Mutating a helical minibinder against a bacterial PIN domain-containing protein

The target, a bacterial PIN domain-containing protein or one domain of it, has the sequence: MKVLLDTHTFLWWIAEDPLLSTGVRELLSDPQTEGFISLASVWEMAIKVSLGKLRVSAPLEKFVPEQLSLNNFQILSIDFRHISRLPSLPFHHRDLFDRLLVTQCLEENMPILSRDPVFGQYGTRQIW

The starting design, a minibinder of 64 residues, has the sequence: QNPMSKEELQEFEEDVIEFLRLTRKALREIEGDPDRADQYENLKRIIEALERYLEQVREAKRAA

Predicted starting complex, target first:
């Protein structure tokens, strides 16, 4: 089963954070689950680190590939088709990165592992 | 579902502008690399789509 992690779910998994739901933890522990991290989430992390709003243990260009390898996660690249779907989303949500993840879930037919109710509001399959 | 305020659209516009800037930088970094020609074309199409999306955001901001 292919699943997309939002940025918080990724960071909570790496940190073994109790905020990660039991259901998501069990799903990500299943070796048949194919976890994906979007380049949009990597971009979001880079901006937040530069603004002092996120701290990670190493430079992002080292941190992200190491964590993807350790957890057997794959990168989901940003394709033109993801961007071209952005205009179809109403301007009811402020976060560009969340909107990018929504377009990717819809184009790739992929559920998202997220606590944020906004994903359900745009008609994505949300798991938490 | 509440529409975004003009202030929220201003912040959203700034995010789109920054994303566009980073995408243009990525395009220039692979320019002329024959092994990345498909990636280069994808980035060009993304930039064009983001430019159109930015106009949509600006239009929404003017209407807010």
């Amino acid at each position: 089963m292919k699943v997309l992690l939002d940025t918080h779910t990724f960071l909570w998994w790496i940190a073994e954070d109790p905020l990660l739901s039991t259901g998501v933890r069990e799903l990500l522990s299943d070796p048949q689950t194919e976890g994906f991290i979007s380049l949009a989430s990597v971009w979001e992390m880079a901006i937040k680190v530069s603004l002092g709003k996120l701290r990670v243990s190493a430079p992002l260009e080292k941190f992200v590939p190491e964590q993807l390898s350790l957890n057997n996660f794959q990168i989901l690249s940003i394709d033109f088709r993801h961007i071209s779907r952005l205009p179809s989303l109403p301007f009811h949500h402020r976060d560009l990165f969340d909107r990018l993840l929504v377009t990717q879930c819809l184009e790739e037919n992929m559920p998202i592992l997220s606590r944020d109710p906004v994903f359900g509001q745009y008609g994505t399959r949300q798991i938490w | 579902q509440n529409p975004m305020s003009k202030e929220e659209l201003q912040e959203f516009e700034e995010d789109v502008i920054e994303f566009l800037r980073l995408t243009r930088k990525a395009l220039r970094e692979i320019e002329g690399d024959p092994d990345r020609a498909d990636q280069y074309e994808n980035l060009k199409r993304i930039i064009e789509a983001l430019e159109r999306y930015l106009e949509q955001v600006r239009e929404a901001k003017r209407a807010a």

The site on the target is a largely hydrophobic surface running from Trp43, past Ile78, Phe80, Ile83 and Leu96, to a loop that carries Phe91, His92, His93 and Arg94. The binder lays two helices across this surface, with its N-terminal tail beside the loop. All structures and effects described here are computed predictions, plausible but not verified by measurement. Every mutation is in the binder, and each variant is built from and compared with the best design so far.

The first variant combines p.Leu9Val, p.Arg45Glu and p.Tyr53Leu. Leu9, in the first helix, touches target Phe91. In the second helix, Arg45 lies against target Phe80, while Tyr53 meets target Leu86, Pro87 and Phe91 and hydrogen-bonds to Arg99. Predicted affinity decreases sharply, and the binder can no longer be placed reliably. Smaller side chains around target Phe91 may be responsible, but the three effects cannot be separated.

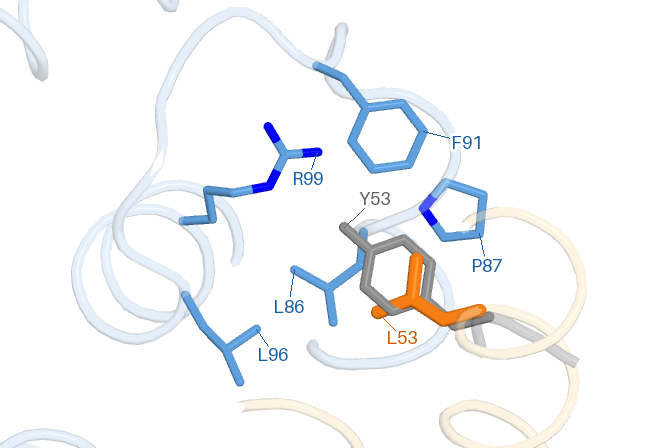
The p.Tyr53Leu mutation is laid onto the earlier pose, with the old side chain in gray, the new one in orange, and target Leu86, Pro87, Phe91 and Arg99 in blue. Dashes in these pictures mark polar contacts in a single prediction; a bond that most other predictions lack is treated as absent in the text.

The next variant carries p.Asn2Gln, p.Met4Gln and p.Asn42Glu. In the tail, Asn2 grazes the target loop, and Met4 lies along it with a backbone hydrogen bond to Phe91. Binder Asn42, in the second helix, hydrogen-bonds to the backbone of target Ile78 and Phe80. The set is predicted to destabilize the complex greatly, leaving no dependable pose. One possible cause is that a glutamate side chain cannot donate hydrogen bonds as asparagine does.

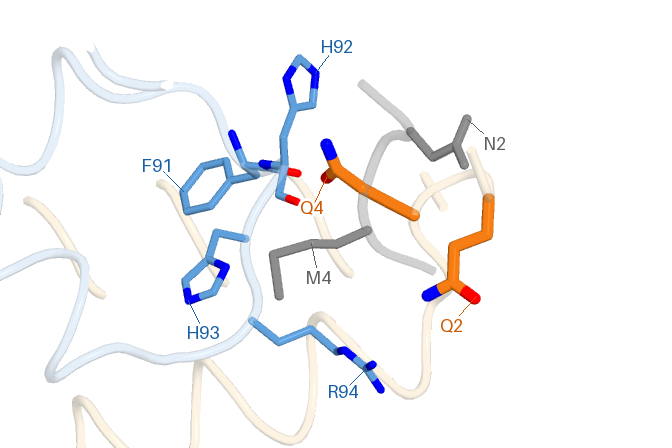
Mutations p.Met4Gln and p.Asn2Gln are overlaid on the earlier pose beside target Phe91, His92, His93 and Arg94.

On its own, p.Met4Leu replaces the methionine that spans target Phe91 to Arg94. Predicted affinity decreases, and the binder's position becomes uncertain. Leucine is also hydrophobic, so the difference may lie in shape: an unbranched, flexible methionine can follow a loop more closely.

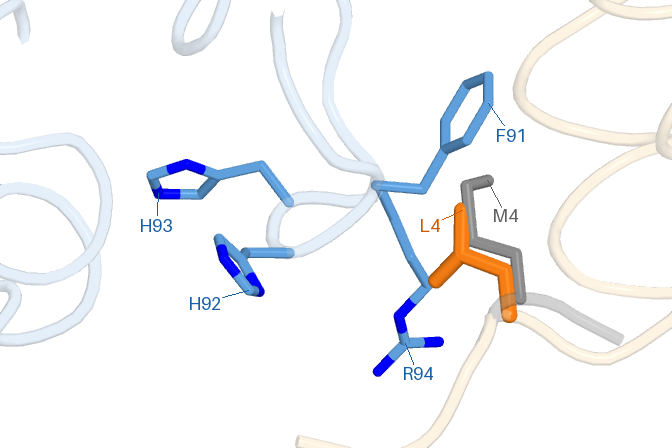
The p.Met4Leu mutation is shown with target Phe91, His92, His93 and Arg94.

Another single mutation, p.Leu22Asp, alters a first-helix leucine that rests on target Trp43. It is predicted to destabilize the complex severely, and no clear pose emerges. In this background, exchanging leucine for a charged group probably leaves too little nonpolar surface against the indole ring.

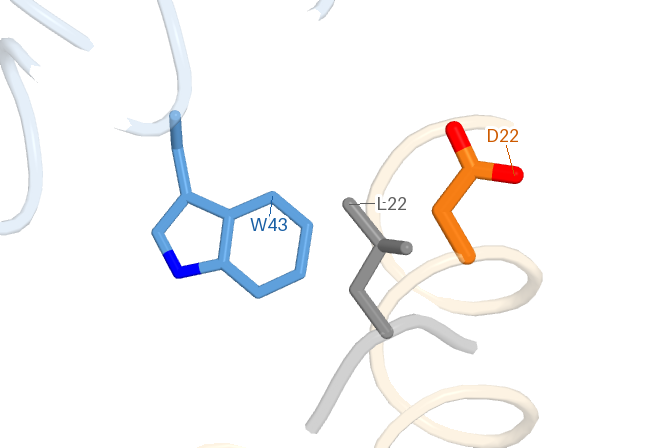
The p.Leu22Asp mutation is shown beside target Trp43.

Three first-helix mutations come together in p.Glu8Tyr, p.Phe19Asn and p.Leu22Phe. Glu8 touches target Arg94, Phe19 sits among target Trp43, Ile78, Ile83 and Leu100, and Leu22 meets target Trp43. Predicted affinity decreases steeply, with no trustworthy new contacts. A small polar residue in place of Phe19 is a likely contributor, although it is not tested alone.

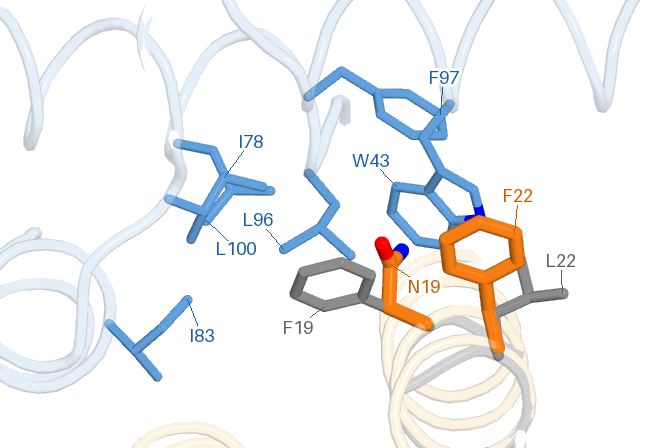
Mutations p.Phe19Asn and p.Leu22Phe are overlaid on the earlier pose among target Trp43, Ile78, Ile83 and Leu100.

Histidines enter through p.Asn2His, p.Met4His and p.Val16His. Asn2 and Met4 adjoin the target loop, and Val16, in the first helix, touches target Leu96. A large decrease in predicted affinity follows, and the docking is unresolved. The polar imidazole may be a poor substitute for the nonpolar side chains at binder positions 4 and 16.

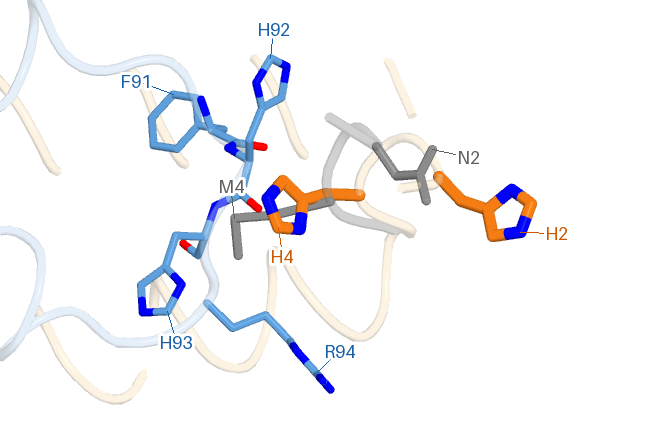
Mutations p.Met4His and p.Asn2His are overlaid on the earlier pose along target Phe91 to Arg94.

The next set is p.Glu8Arg, p.Phe19Ser, p.Arg45Met and p.Ile46Tyr. Glu8 and Arg45 touch target Arg94 and Phe80 respectively, Phe19 covers the hydrophobic centre, and Ile46 fits against target Ile78, Asp79, Phe80 and Ile83. These mutations are predicted to destabilize the complex strongly, and the pose is in doubt. Serine could leave a cavity, tyrosine could crowd its neighbours, and arginine could repel target Arg94.

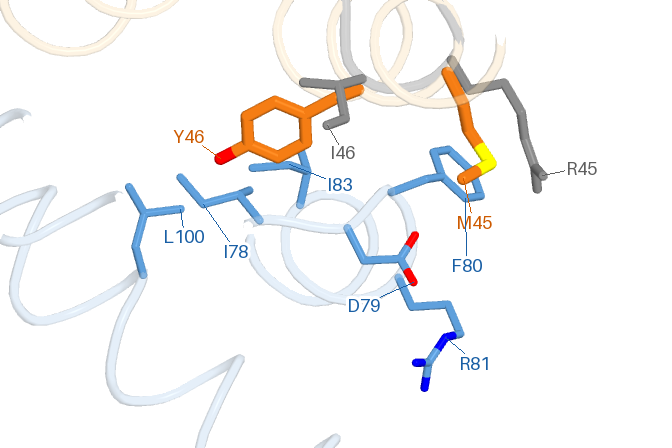
Mutations p.Ile46Tyr and p.Arg45Met are overlaid on the earlier pose near target Ile78, Asp79, Phe80 and Ile83.

Still built on the starting design, another variant joins p.Leu9Phe, p.Leu22Asp, p.Thr23Val and p.Ala60Asn. Leu9 and Ala60 touch target Phe91 from opposite helices, Leu22 touches target Trp43, and Thr23 makes no lasting contact. Predicted affinity increases, and all four mutations are carried forward. Phe9 and Asn60 still meet target Phe91, while Asp22 and Val23 both lie against target Trp43. Binder Met4 loses target His93, and binder Phe19 loses target Ile78.

The aspartate that is harmful alone is thus tolerated in company. Val23 may supply the nonpolar contact that Leu22 gave, though no single mutation can be credited with the gain.

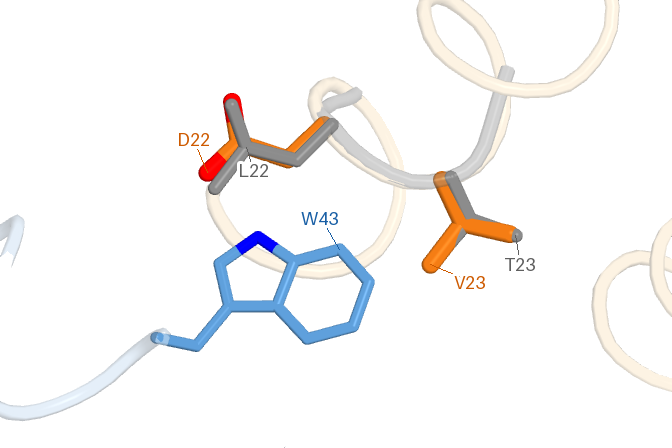
Mutations p.Leu22Asp and p.Thr23Val are shown with target Trp43.

To this design are added p.Pro3Asp, p.Ala26Ile and p.Gln56Val. Pro3 in the tail and Ala26 in the first helix have no regular partners, whereas Gln56 in the second helix touches target Pro87 and hydrogen-bonds to its backbone. The combination is predicted to stabilize the complex and becomes the best design so far. Asp3 hydrogen-bonds to target His92 and makes a backbone bond with Phe91, Ile26 reaches target Trp43, and Met4 regains target His93. These gains appear to outweigh the faint contact left at Val56 and the loss of the bond from Asn42 to target Phe80.

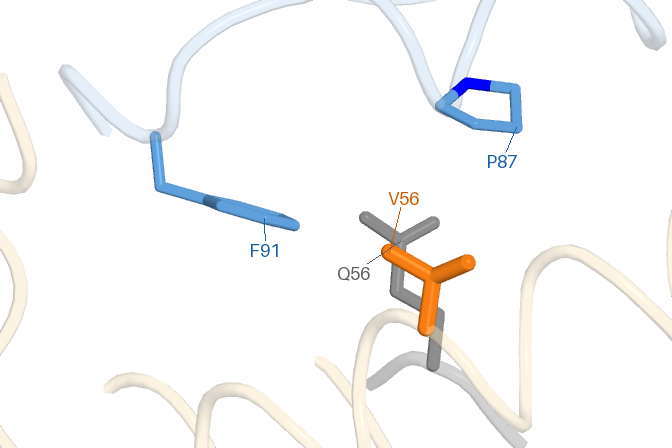
The p.Gln56Val mutation is shown beside target Pro87 and Phe91.

The following variant has p.Met4Gly, p.Asp15His, p.Tyr53Leu and p.Val56Met. Met4 lines the target loop, and Tyr53 engages target Leu86, Pro87, Phe91 and Arg99. Asp15 only brushes target Leu96, as Val56 does target Pro87 and Phe91. Predicted affinity decreases greatly, without a credible pose. Removing the methionine side chain and the tyrosine ring plausibly weakens the packing around target Phe91.

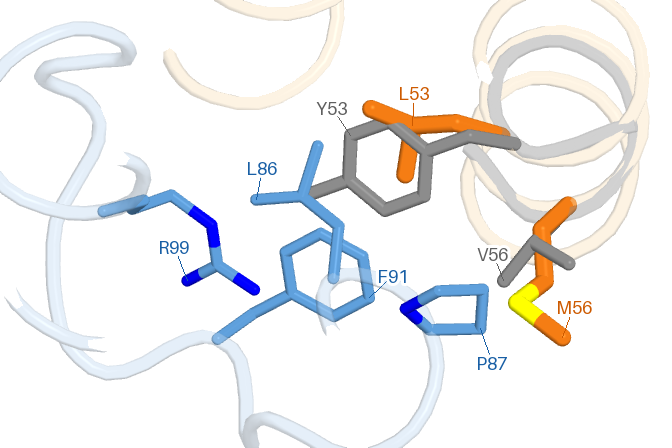
Mutations p.Tyr53Leu and p.Val56Met are overlaid on the earlier pose with target Leu86, Pro87, Phe91 and Arg99.

The mutation p.Leu43Tyr changes a second-helix residue that has no consistent contact with the target. Predicted affinity increases, so the tyrosine is kept. It just reaches target Leu39, while binder Asn42 recovers its bond to the backbone of target Phe80 and binder Ala49 loses touch with that residue. With so little direct contact, the benefit may come from a small shift in how the helix sits.

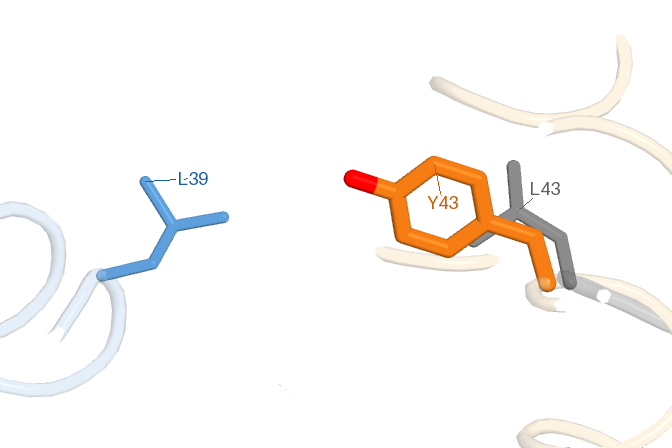
The p.Leu43Tyr mutation is shown near target Leu39.

Next come p.Met4Arg, p.Phe12Glu and p.Ile46Val. Met4 lies on the target loop, Ile46 on the target stretch from Ile78 to Ile83, and Phe12, in the first helix, between target Phe91, Arg94, Leu96 and Arg99. Together they are predicted to destabilize the complex markedly, and the binding geometry is undefined. Although glutamate might pair with the arginines, it probably cannot replace the ring's packing, and the other mutations may add to the loss.

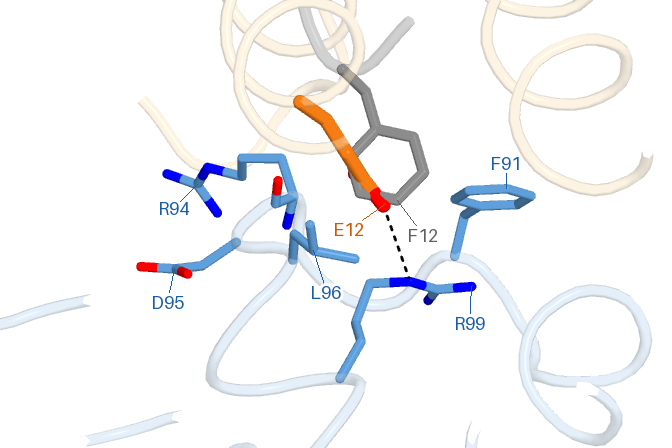
The p.Phe12Glu mutation is shown among target Phe91, Arg94, Leu96 and Arg99.

Another variant pairs p.Asp3Glu and p.Phe12Trp with the reversions p.Ile26Ala and p.Tyr43Leu. Asp3 bonds to the target loop and Phe12 nestles beside it, while Ile26 touches target Trp43 and Tyr43 skims target Leu39. The result is a large decrease in predicted affinity, with no settled placement. Tryptophan may be too bulky here, but undoing two previously retained mutations could also explain the outcome.

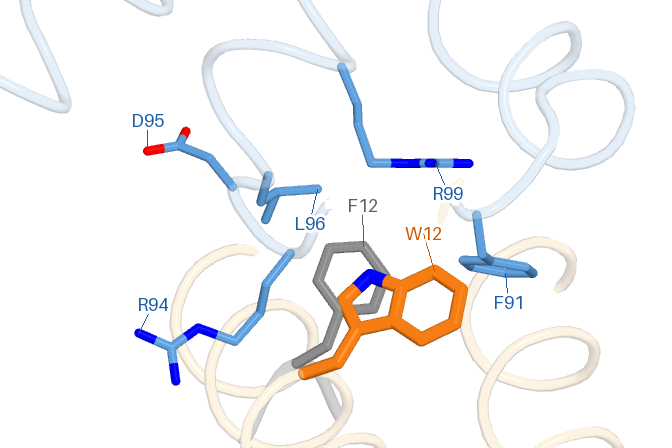
The p.Phe12Trp mutation is overlaid on the earlier pose among target Phe91, Arg94, Leu96 and Arg99.

With p.Leu27Val, the change falls on a first-helix leucine that has no stable partner on the target. It is predicted to stabilize the complex and is carried forward. Valine has no such partner either, so the contacts do not explain the gain.

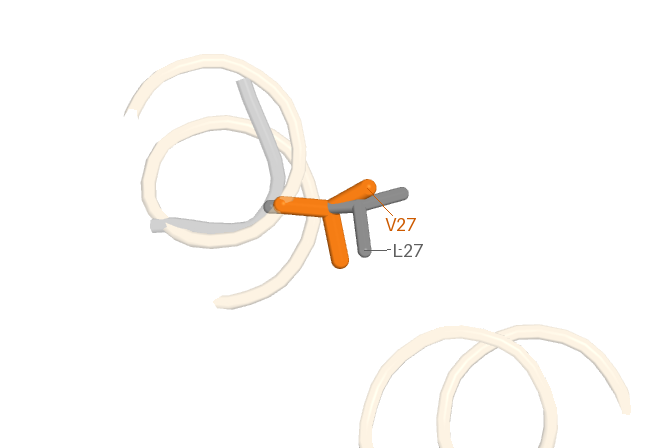
The p.Leu27Val mutation is shown with no target residue near enough to draw.

The single mutation p.Phe12Leu replaces the ring between target Phe91, Arg94, Leu96 and Arg99. Predicted affinity decreases sharply. Leucine keeps these partners except Arg94. Binder Asp15 gains contact with target Leu96, but binder Val23 and Ile26 leave target Trp43, and binder Val57 leaves target Phe91. Such distant losses suggest that the phenylalanine helps to seat the whole binder.

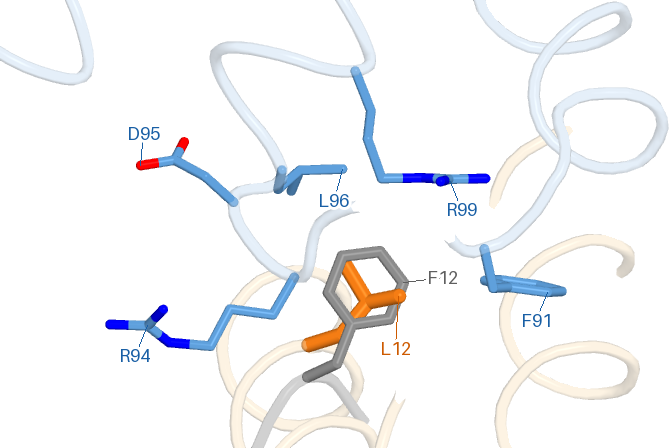
The p.Phe12Leu mutation is shown with target Phe91, Arg94, Leu96 and Arg99.

A further variant contains p.Asp3Glu, p.Glu11Leu, p.Asn42Ile and p.Tyr53Trp. Asp3 bonds to target Phe91 and His92, Glu11 in the first helix forms a salt bridge with target Arg94, Asn42 bonds to the target backbone, and Tyr53 rests on target Leu86, Pro87 and Phe91. The set is predicted to destabilize the complex greatly, and its contacts cannot be assigned. Leucine and isoleucine cannot make the polar side-chain interactions they replace, which may contribute, as may the bulk of tryptophan.

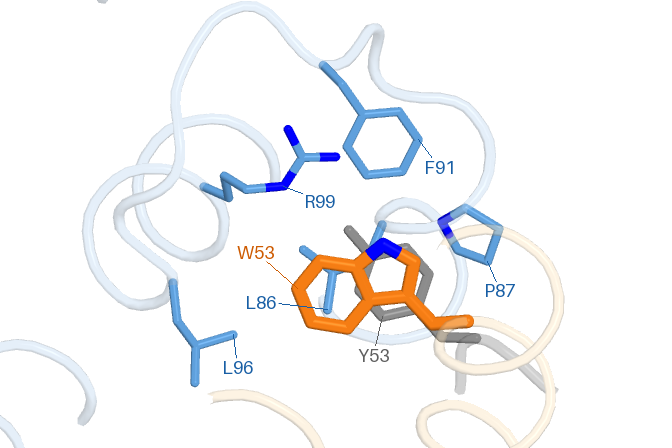
The p.Tyr53Trp mutation is overlaid on the earlier pose beside target Leu86, Pro87, Phe91 and Arg99.

The mutations p.Met4Leu, p.Phe12Leu, p.Gln39Glu and p.Tyr53Phe are made together. Met4, Phe12 and Tyr53 surround target Phe91, while Gln39, in the second helix, makes no persistent contact. Predicted affinity decreases steeply. Leu4 and Phe53 keep their predecessors' partners and Glu39 remains free, but Leu12 again lacks target Arg94, and binder Val57 loses target Phe91. Binder Gln1 gains a backbone bond to target Phe91, and binder Asp15 meets target Leu96 while nearing the like charge of target Asp95. Since p.Phe12Leu causes a large loss alone, it may be enough to account for this one.

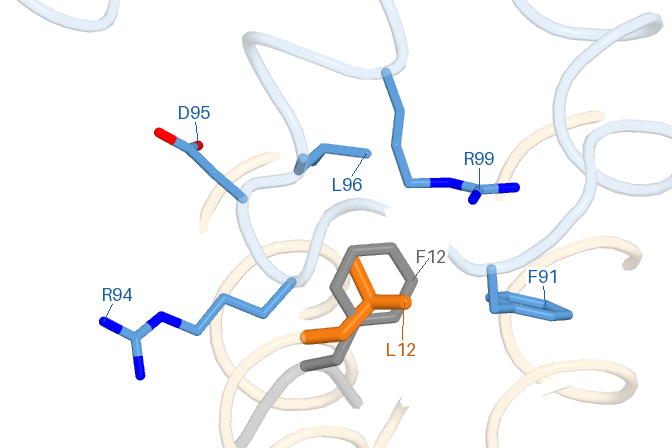
The p.Phe12Leu mutation of this variant is shown among target Phe91, Arg94, Asp95, Leu96 and Arg99.

The best design overall is the one that acquires p.Leu27Val, on top of p.Pro3Asp, p.Leu9Phe, p.Leu22Asp, p.Thr23Val, p.Ala26Ile, p.Leu43Tyr, p.Gln56Val and p.Ala60Asn. Its predicted affinity is far higher than that of the starting design, and its interface is modelled with confidence.

Its sequence is: QNDMSKEEFQEFEEDVIEFLRDVRKIVREIEGDPDRADQYENYKRIIEALERYLEVVRENKRAA

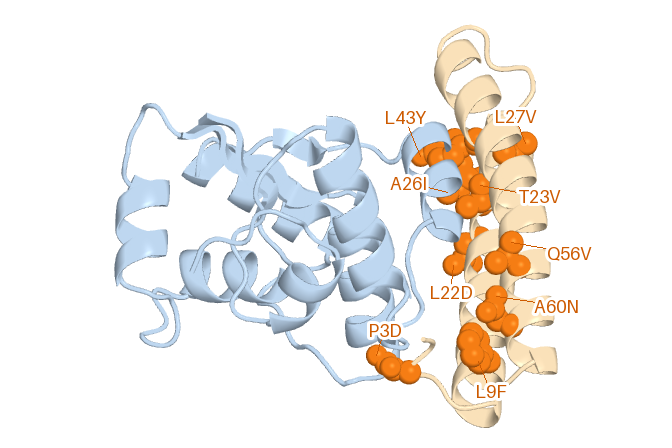
The final complex is shown with the target in pale blue, the binder in pale orange, and side chains that differ from the start as orange spheres.

Against this target, the predictions favor a binder that encloses target Phe91 at one end of the site and covers target Trp43 at the other. The clearest preferences are phenylalanine at binder position 12 and methionine at position 4, where even leucine lowers predicted affinity. Binder Phe9, Tyr53, Val57 and Asn60 complete the enclosure. At target Trp43, the favored design offers the nonpolar Val23 and Ile26, along with a hydrogen bond from Asp22. Binder Tyr43 and Val27 each help despite little or no direct contact.

In the middle of the site, the predictions favor keeping the hydrophobic binder residues Phe19 and Ile46. Around them, they favor polar links from binder Asp3 to the target loop, Glu11 and Asp15 to target Arg94, and Asn42 to the target backbone, although all these positions are varied only in combination. The changes to avoid are smaller, larger or charged replacements for binder Phe12, substitutions at Met4, probably those at Tyr53, polar residues in the hydrophobic centre, and aspartate at position 22 without nonpolar support nearby.